# Shaping a minibinder against a Vibrio adhesin

We begin with a phenylalanine. It sits on a strand of our target, an adhesin from Vibrio, and its large ring comes just before a serine and a run of three glycines. Facing that strand is a minibinder of 93 residues. Every structure and binding effect here is computed, and none is measured.

The target sequence: MLFYREVTMKYALLVTALIGFPALSSTTLTISCAEYGSDRYTYGATVTDTLLTYNENHNGNVTKGTSKVISIEQKPNYLRFITEEKGYNSVSKNVYELKDKVLTMNTVSTQGGEVIFSGGGQMSNACVVF

The starting binder: MSFGERENIIKKLGPPGVRLFPSGENKYSADFKYKKKTYNLTLEDKDEETFRLELKAKNEKGEEAEESADIPKDDEEGAVEVARDFMDRAEKL

A model of the two together, with the target as the first chain:
């Protein structure tokens, strides 16, 4: 009786461990960039541990999209997250970093395991995280 | 030409993940390394109907090439052709 109960609990815990991973994406961060530059650029986004959803506005011209988040790190006055986009034979990783109101993005793209592109720049200097 | 139209020019040039960044008043640039060449491509509003396309490339030895053109804002295909021709020539730099 105890032997069967111990085996049953051991298997139940194993099955629970294999099945019972809840989605832990409970924290949503909001990035808000006030107007920046001559084009009155604004950037708004929400970031979780799995998803970036963004809205860019250049002088009334709006671009929206989503991207997969593969890494996120937050400290006081600091946010870094990495998004990833996969094509047929390519991978692009985008590193976003927000420090002291400055938001930057840097991209590295590989094709067949070889780096074929790297580049980036400053998106804004008027950004906060909530 | 809207920001979205400028992005279309950059995306048609080929490297995945190329993006425009603000680099001055009415000025956007893409700075990137591609096939061992360092590129700067800049789109600047010259007037209501024209943008200035500036193209720079540098090889690993520091040798440089550059070119500029004034492109009608309604001629996206012309802008892509000018930039693609430059990049093709710069591969020999």

In the starting model, binder P15, V18 and F32 gather around that phenylalanine, target F117, while binder K33 makes a backbone-to-backbone hydrogen bond with target S118. Binder F21 lies across target M105 and the stretch from G120 to M123, and binder R19 forms a salt bridge with target E56.

Every mutation is in the binder. Each design is built on, and compared with, the best one so far, which we call the reference.

## The rim near target H58 and Y36

The first design combines F3→H with Y34→R, and it ranks far lower than the start. Binder F3, in the first helix, rests against target H58, while binder Y34, on the second strand, only grazes target I116. The variant has no reliable placement on the target. Trading these aromatic groups for more polar ones may be costly, but we cannot tell which mutation matters.

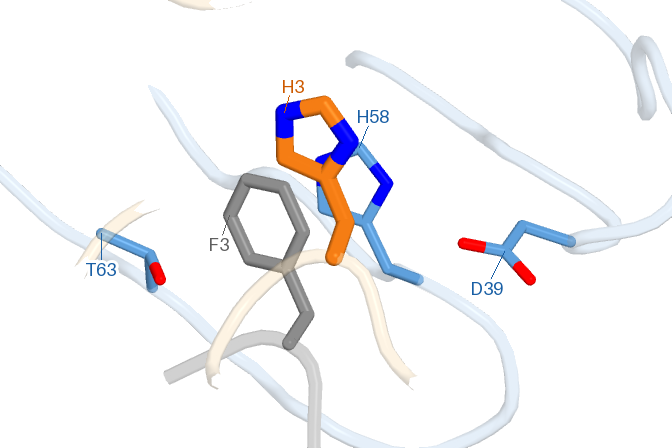
F3→H near target D39, H58 and T63, with the old side chain in gray, the new one in orange and target residues in blue. Each close-up shows one of several predicted models, with close polar atoms joined by dashes; the text counts only contacts that most of the models share.

With S2→T, P22→E and Y34→V, predicted binding is much weaker. In the reference, binder S2 brushes target N61, and binder P22, on the first strand, leans on target Y36. Glutamate could be a poor substitute for proline against an aromatic ring, though the mutations come together and the new arrangement is uncertain.

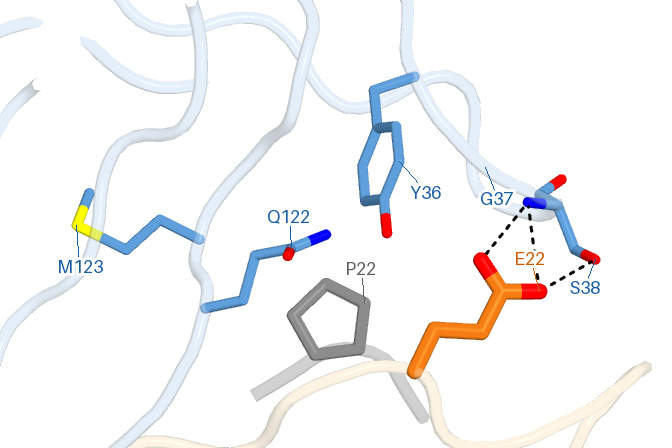
P22→E with target Y36, G37, S38, Q122 and M123.

F3→N, P15→D and Y34→H together come out far behind in the prediction. The mutations remove the binder rings that meet target H58 and F117, and no dependable complex emerges. A charged aspartate beside target F117 is one plausible liability.

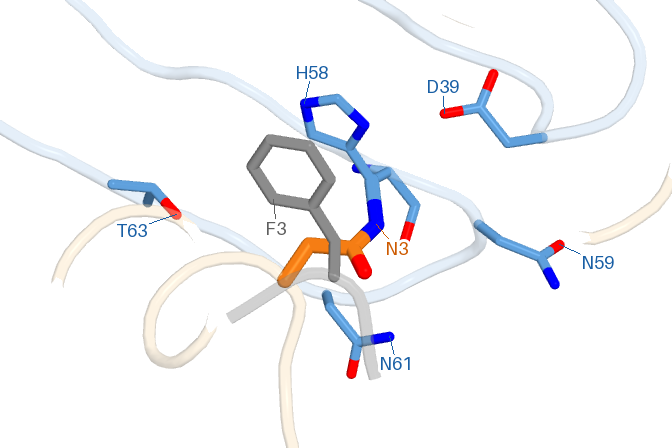
F3→N among target D39, H58, N59, N61 and T63.

## The glycine-rich strand and target E56

Now take F21→R alone: the modelled interface deteriorates sharply. Binder F21, on the first strand, covers target G120, G121 and Q122 and touches target M105 and M123. Glycines leave the backbone open to a flat ring, and methionines offer nonpolar surfaces around it. With arginine the binder finds no convincing position, which suggests that a flexible, charged side chain cannot reproduce that fit.

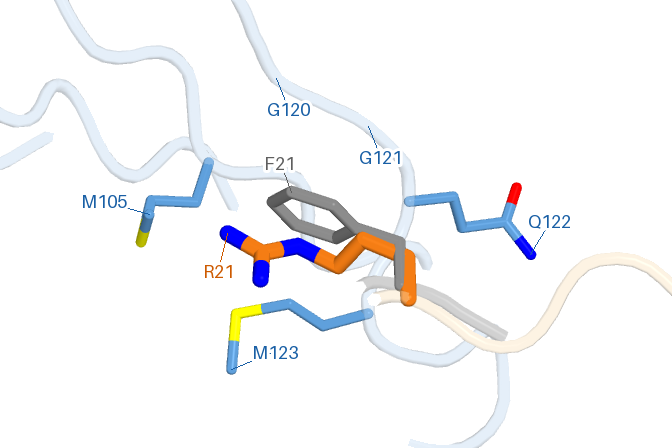
F21→R laid onto the reference pose, with target M105 and G120 through M123.

The F32→L design is predicted to bind more weakly. From the second strand, binder F32 presses against target F117, whereas the leucine variant cannot be placed with confidence. Leucine is still hydrophobic, so the size or flatness of the ring probably contributes.

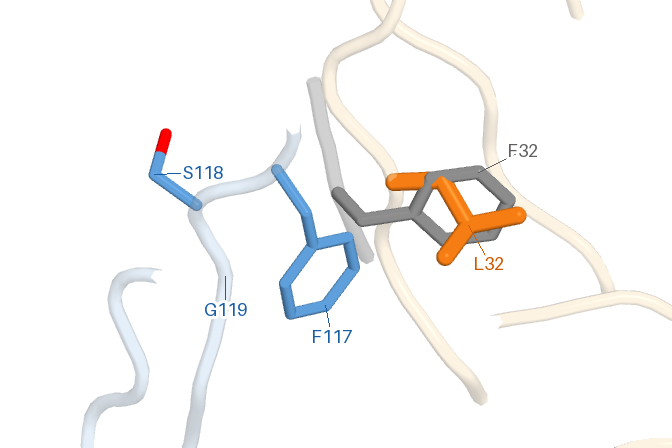
F32→L superimposed on the reference pose beside target F117, S118 and G119.

Combining F3→W, R19→Y and Y28→Q gives a design that ranks much lower. In the reference, binder F3 meets target H58, binder R19 pairs with target E56, and binder Y28 lies against target D39 and hydrogen-bonds to it. Tyrosine cannot supply the arginine's charge, but with no trustworthy new geometry, the blame stays unassigned.

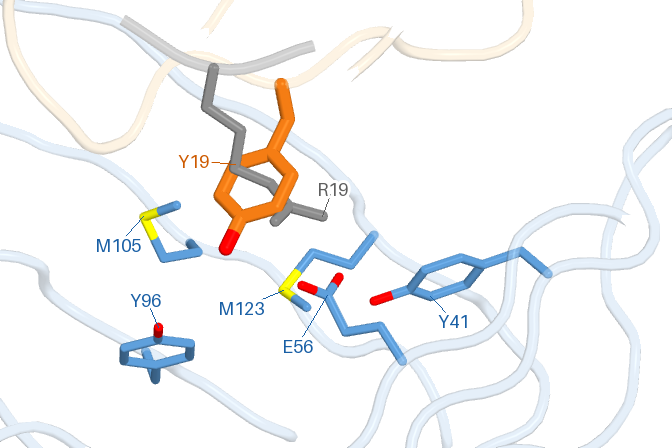
R19→Y with target Y41, E56, Y96, M105 and M123.

R19→A, by itself, makes predicted binding far weaker. The arginine reaches from a binder loop to target E56 and also lies along target M105. The variant's position is unresolved, and the likely reason is that alanine has neither the charge nor the reach for these contacts.

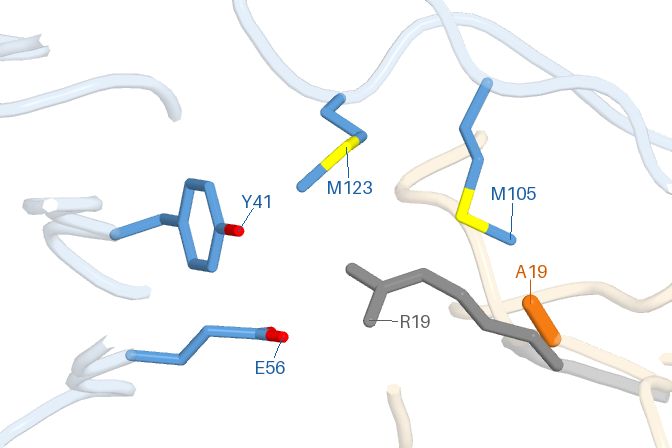
R19→A laid onto the reference pose, with target Y41, E56, M105 and M123.

## The binder's first helix and first strand

With L13→Y, the modelled interface improves, and this design becomes the reference. Neither leucine nor tyrosine at this position in the first helix keeps a steady contact with the target. The gains appear elsewhere: binder Y34 settles against target F117, and binder K35 forms a backbone-to-backbone hydrogen bond with target I116. The effect seems indirect, perhaps a small adjustment in how the binder presents its second strand.

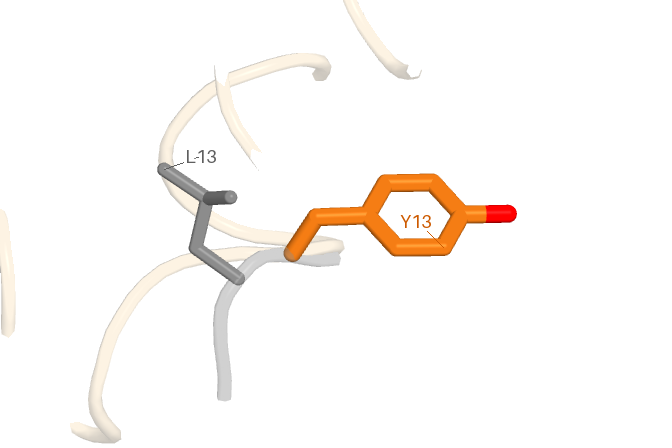
L13→Y, with no target residue near enough to draw.

With F21→L, the design falls far behind in the prediction. The ring that covers the target's glycines and methionines is gone, and no clear binding arrangement takes its place. Hydrophobicity alone appears insufficient, presumably because a branched side chain cannot lie as flat.

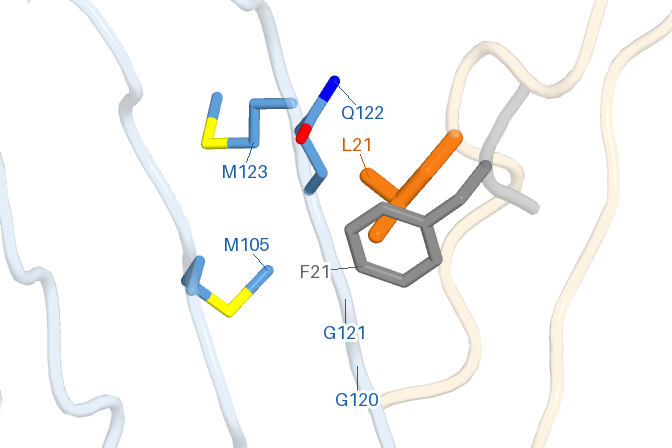
F21→L beside target M105 and G120 through M123.

The pair G4→N and R6→I is predicted to bind much more tightly, and both mutations join Y13 in the reference. Both lie in the first helix. Binder G4 hardly reaches target N61, whereas asparagine has a side chain to rest against it, and an amide suits this polar edge. Binder position 6 has no lasting target contact before or after. The new contact makes N4 a tempting explanation, but I6 could act through the helix, and nothing separates their effects.

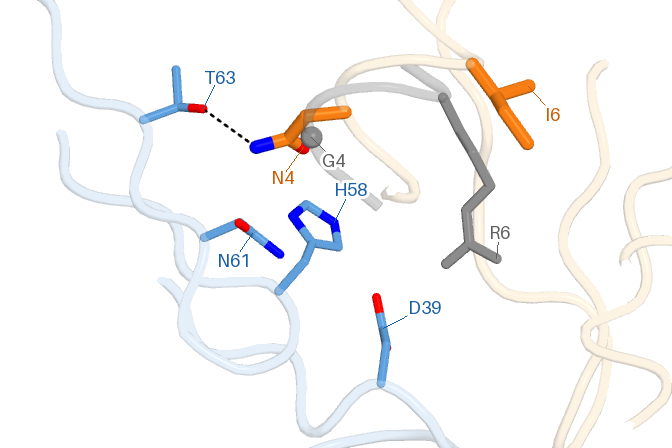
G4→N and R6→I with target D39, H58, N61 and T63.

## The binder's sheet and its loops

Next come T42→I and E48→D, which rank lower. Binder position 42 is on the third strand and position 48 is in a loop, and neither holds a target contact in either form. Even so, binder P15 loses its packing against target F117. The contacts do not explain how that change arises.

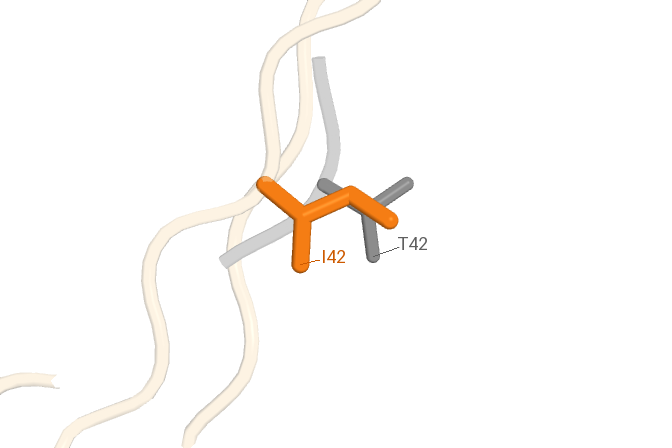
T42→I, with no target residue within drawing distance.

Predicted binding is weaker with D31→L. On the binder's second strand, aspartate and leucine alike only skim target G119 and G120. The added hydrophobic surface gains no packing, and the contacts give no clear reason for the decline.

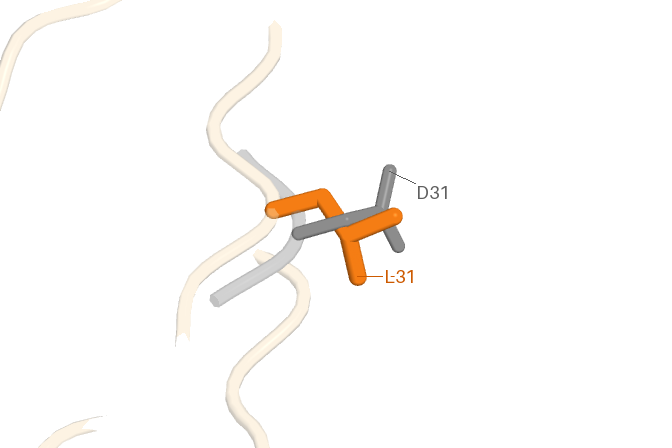
D31→L, with no target residue close enough to appear.

## The patch around target M105 and M123

When S2→R, V18→E and F21→V arrive together, the modelled interface deteriorates severely. In the reference, binder S2 and V18 make only glancing contact with target N61 and F117, respectively, while binder F21 spreads over the patch. The variant has no well-defined placement. Losing the ring is a reasonable suspect, given the single mutations there, though the new charges may contribute.

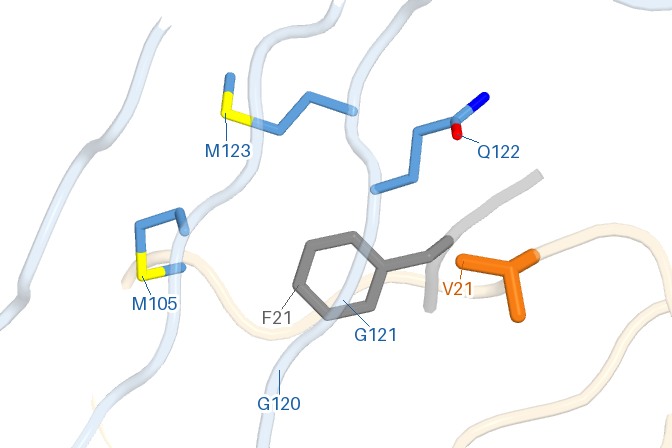
F21→V with target M105 and G120 through M123.

The design with F3→R, F21→R and K35→N comes out behind in the prediction. Here the binder shifts on the target. Binder R3 gives up target H58 for a salt bridge with target E56 and a hydrogen bond to target T63. Binder R21 also pairs with target E56 and hydrogen-bonds to target Y41, but keeps only target M123 from the old packing. Binder N35 retains the backbone bond to target I116.

Elsewhere, binder N4 gains target T63, and binder P16 gains target S90 and I116. However, binder R19 loses target E56 and M123, and binder P22 leaves target Y36. The new arginines seem to compete for an acid that already has a partner, and the added contacts apparently fail to repay those lost.

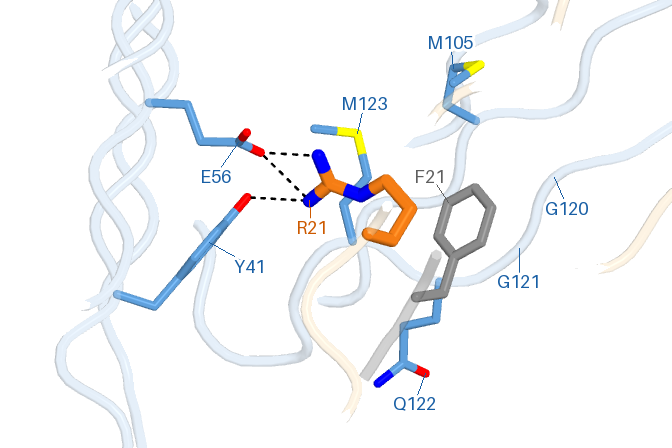
F21→R among target Y41, E56, M105 and G120 through M123.

For P15→I, F21→Y and Y34→K, predicted binding is far weaker. In the reference, binder P15 touches target F117, and binder Y34 covers target I116 and F117. The variant cannot be reliably positioned. Tyrosine keeps a ring at binder position 21, so its hydroxyl may fit poorly, or the damage may come from the other mutations.

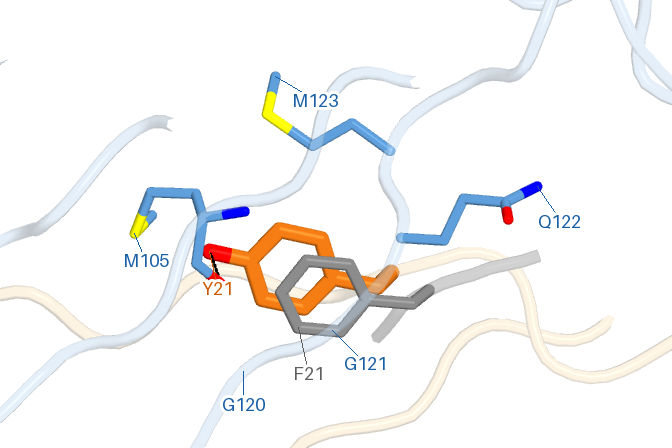
F21→Y next to target M105 and G120 through M123.

## Target F117 and the polar contacts

S2→N with F32→A ranks far lower. Binder N2, like the serine, only brushes target N61. Binder A32 still touches target F117, but binder P15 loses that ring, and binder Y28 loses both its packing and its hydrogen bond with target D39. The bulk of binder F32 may help seat the wider interface.

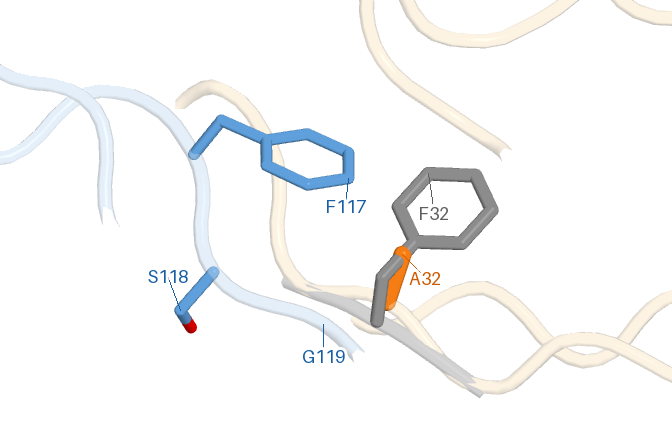
F32→A beside target F117, S118 and G119.

Pair P15→I with F32→A, and the design is predicted to bind more weakly. Both new side chains still meet target F117, and binder P22 gains contact with target Y41, yet binder Y28 again parts from target D39. That repeated loss points toward the shared alanine, although neither design tests it alone.

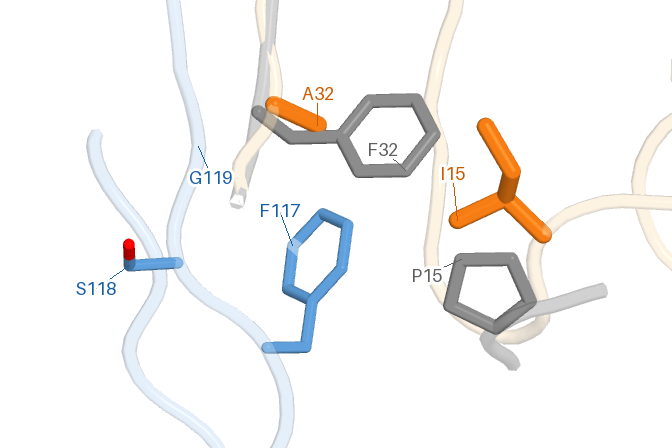
F32→A and P15→I with target F117, S118 and G119.

Combine S2→N, R19→K and D31→P, and the design comes out ahead in the prediction, so all three are carried forward. Where serine merely grazed target N61, binder N2 now rests on it and forms a hydrogen bond. Binder K19 lacks the arginine's hydrogen bond to target Y41, but preserves the salt bridge with target E56 and the packing against target M105 and M123. Binder P31, like the aspartate, scarcely meets target G119 and G120, though it might stiffen the backbone. No single mutation can take the credit.

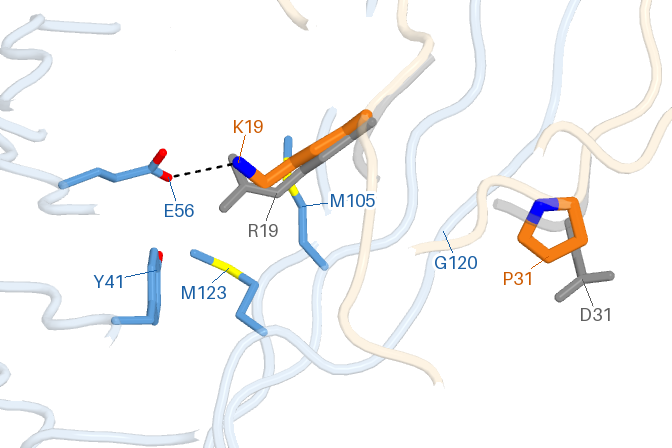
R19→K and D31→P with target Y41, E56, M105, G120 and M123.

## The whole interface

That design is the best overall, and it ranks far higher than the start. It carries S2→N, G4→N, R6→I, L13→Y, R19→K and D31→P, and its interface is predicted with confidence.

The final binder: MNFNEIENIIKKYGPPGVKLFPSGENKYSAPFKYKKKTYNLTLEDKDEETFRLELKAKNEKGEEAEESADIPKDDEEGAVEVARDFMDRAEKL

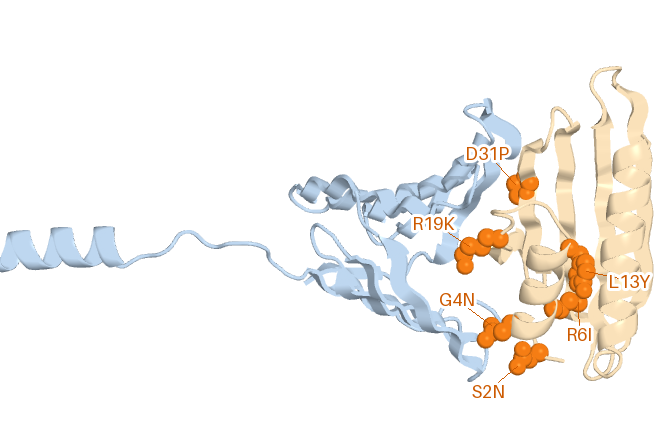
The final complex, with the target in pale blue, the binder in pale orange and side chains that differ from the start as orange spheres.

So what does this target want? The predictions favor phenylalanine at binder position 21, lying over the target's glycines beside M105 and M123. They favor another at binder position 32, joining binder P15, V18 and Y34 around target F117, while the backbones of binder K33 and K35 bond to target S118 and I116. At binder position 19, they favor a long, positive side chain, lysine or arginine, that reaches target E56.

At the rim, the preferred design has asparagines at binder positions 2 and 4 that hydrogen-bond to target N61, with binder N4 also bonding to target T63. It keeps binder F3, P22, N26 and Y28 against target H58, Y36, S38 and D39, respectively. Away from the interface, tyrosine at binder position 13 appears to help indirectly.

The predictions argue against replacing binder F21, shrinking binder F32 or stripping the long, charged side chain from position 19. More tentatively, since those mutations come in groups, they also disfavor adding charges around target F117 or crowding target E56 with extra arginines.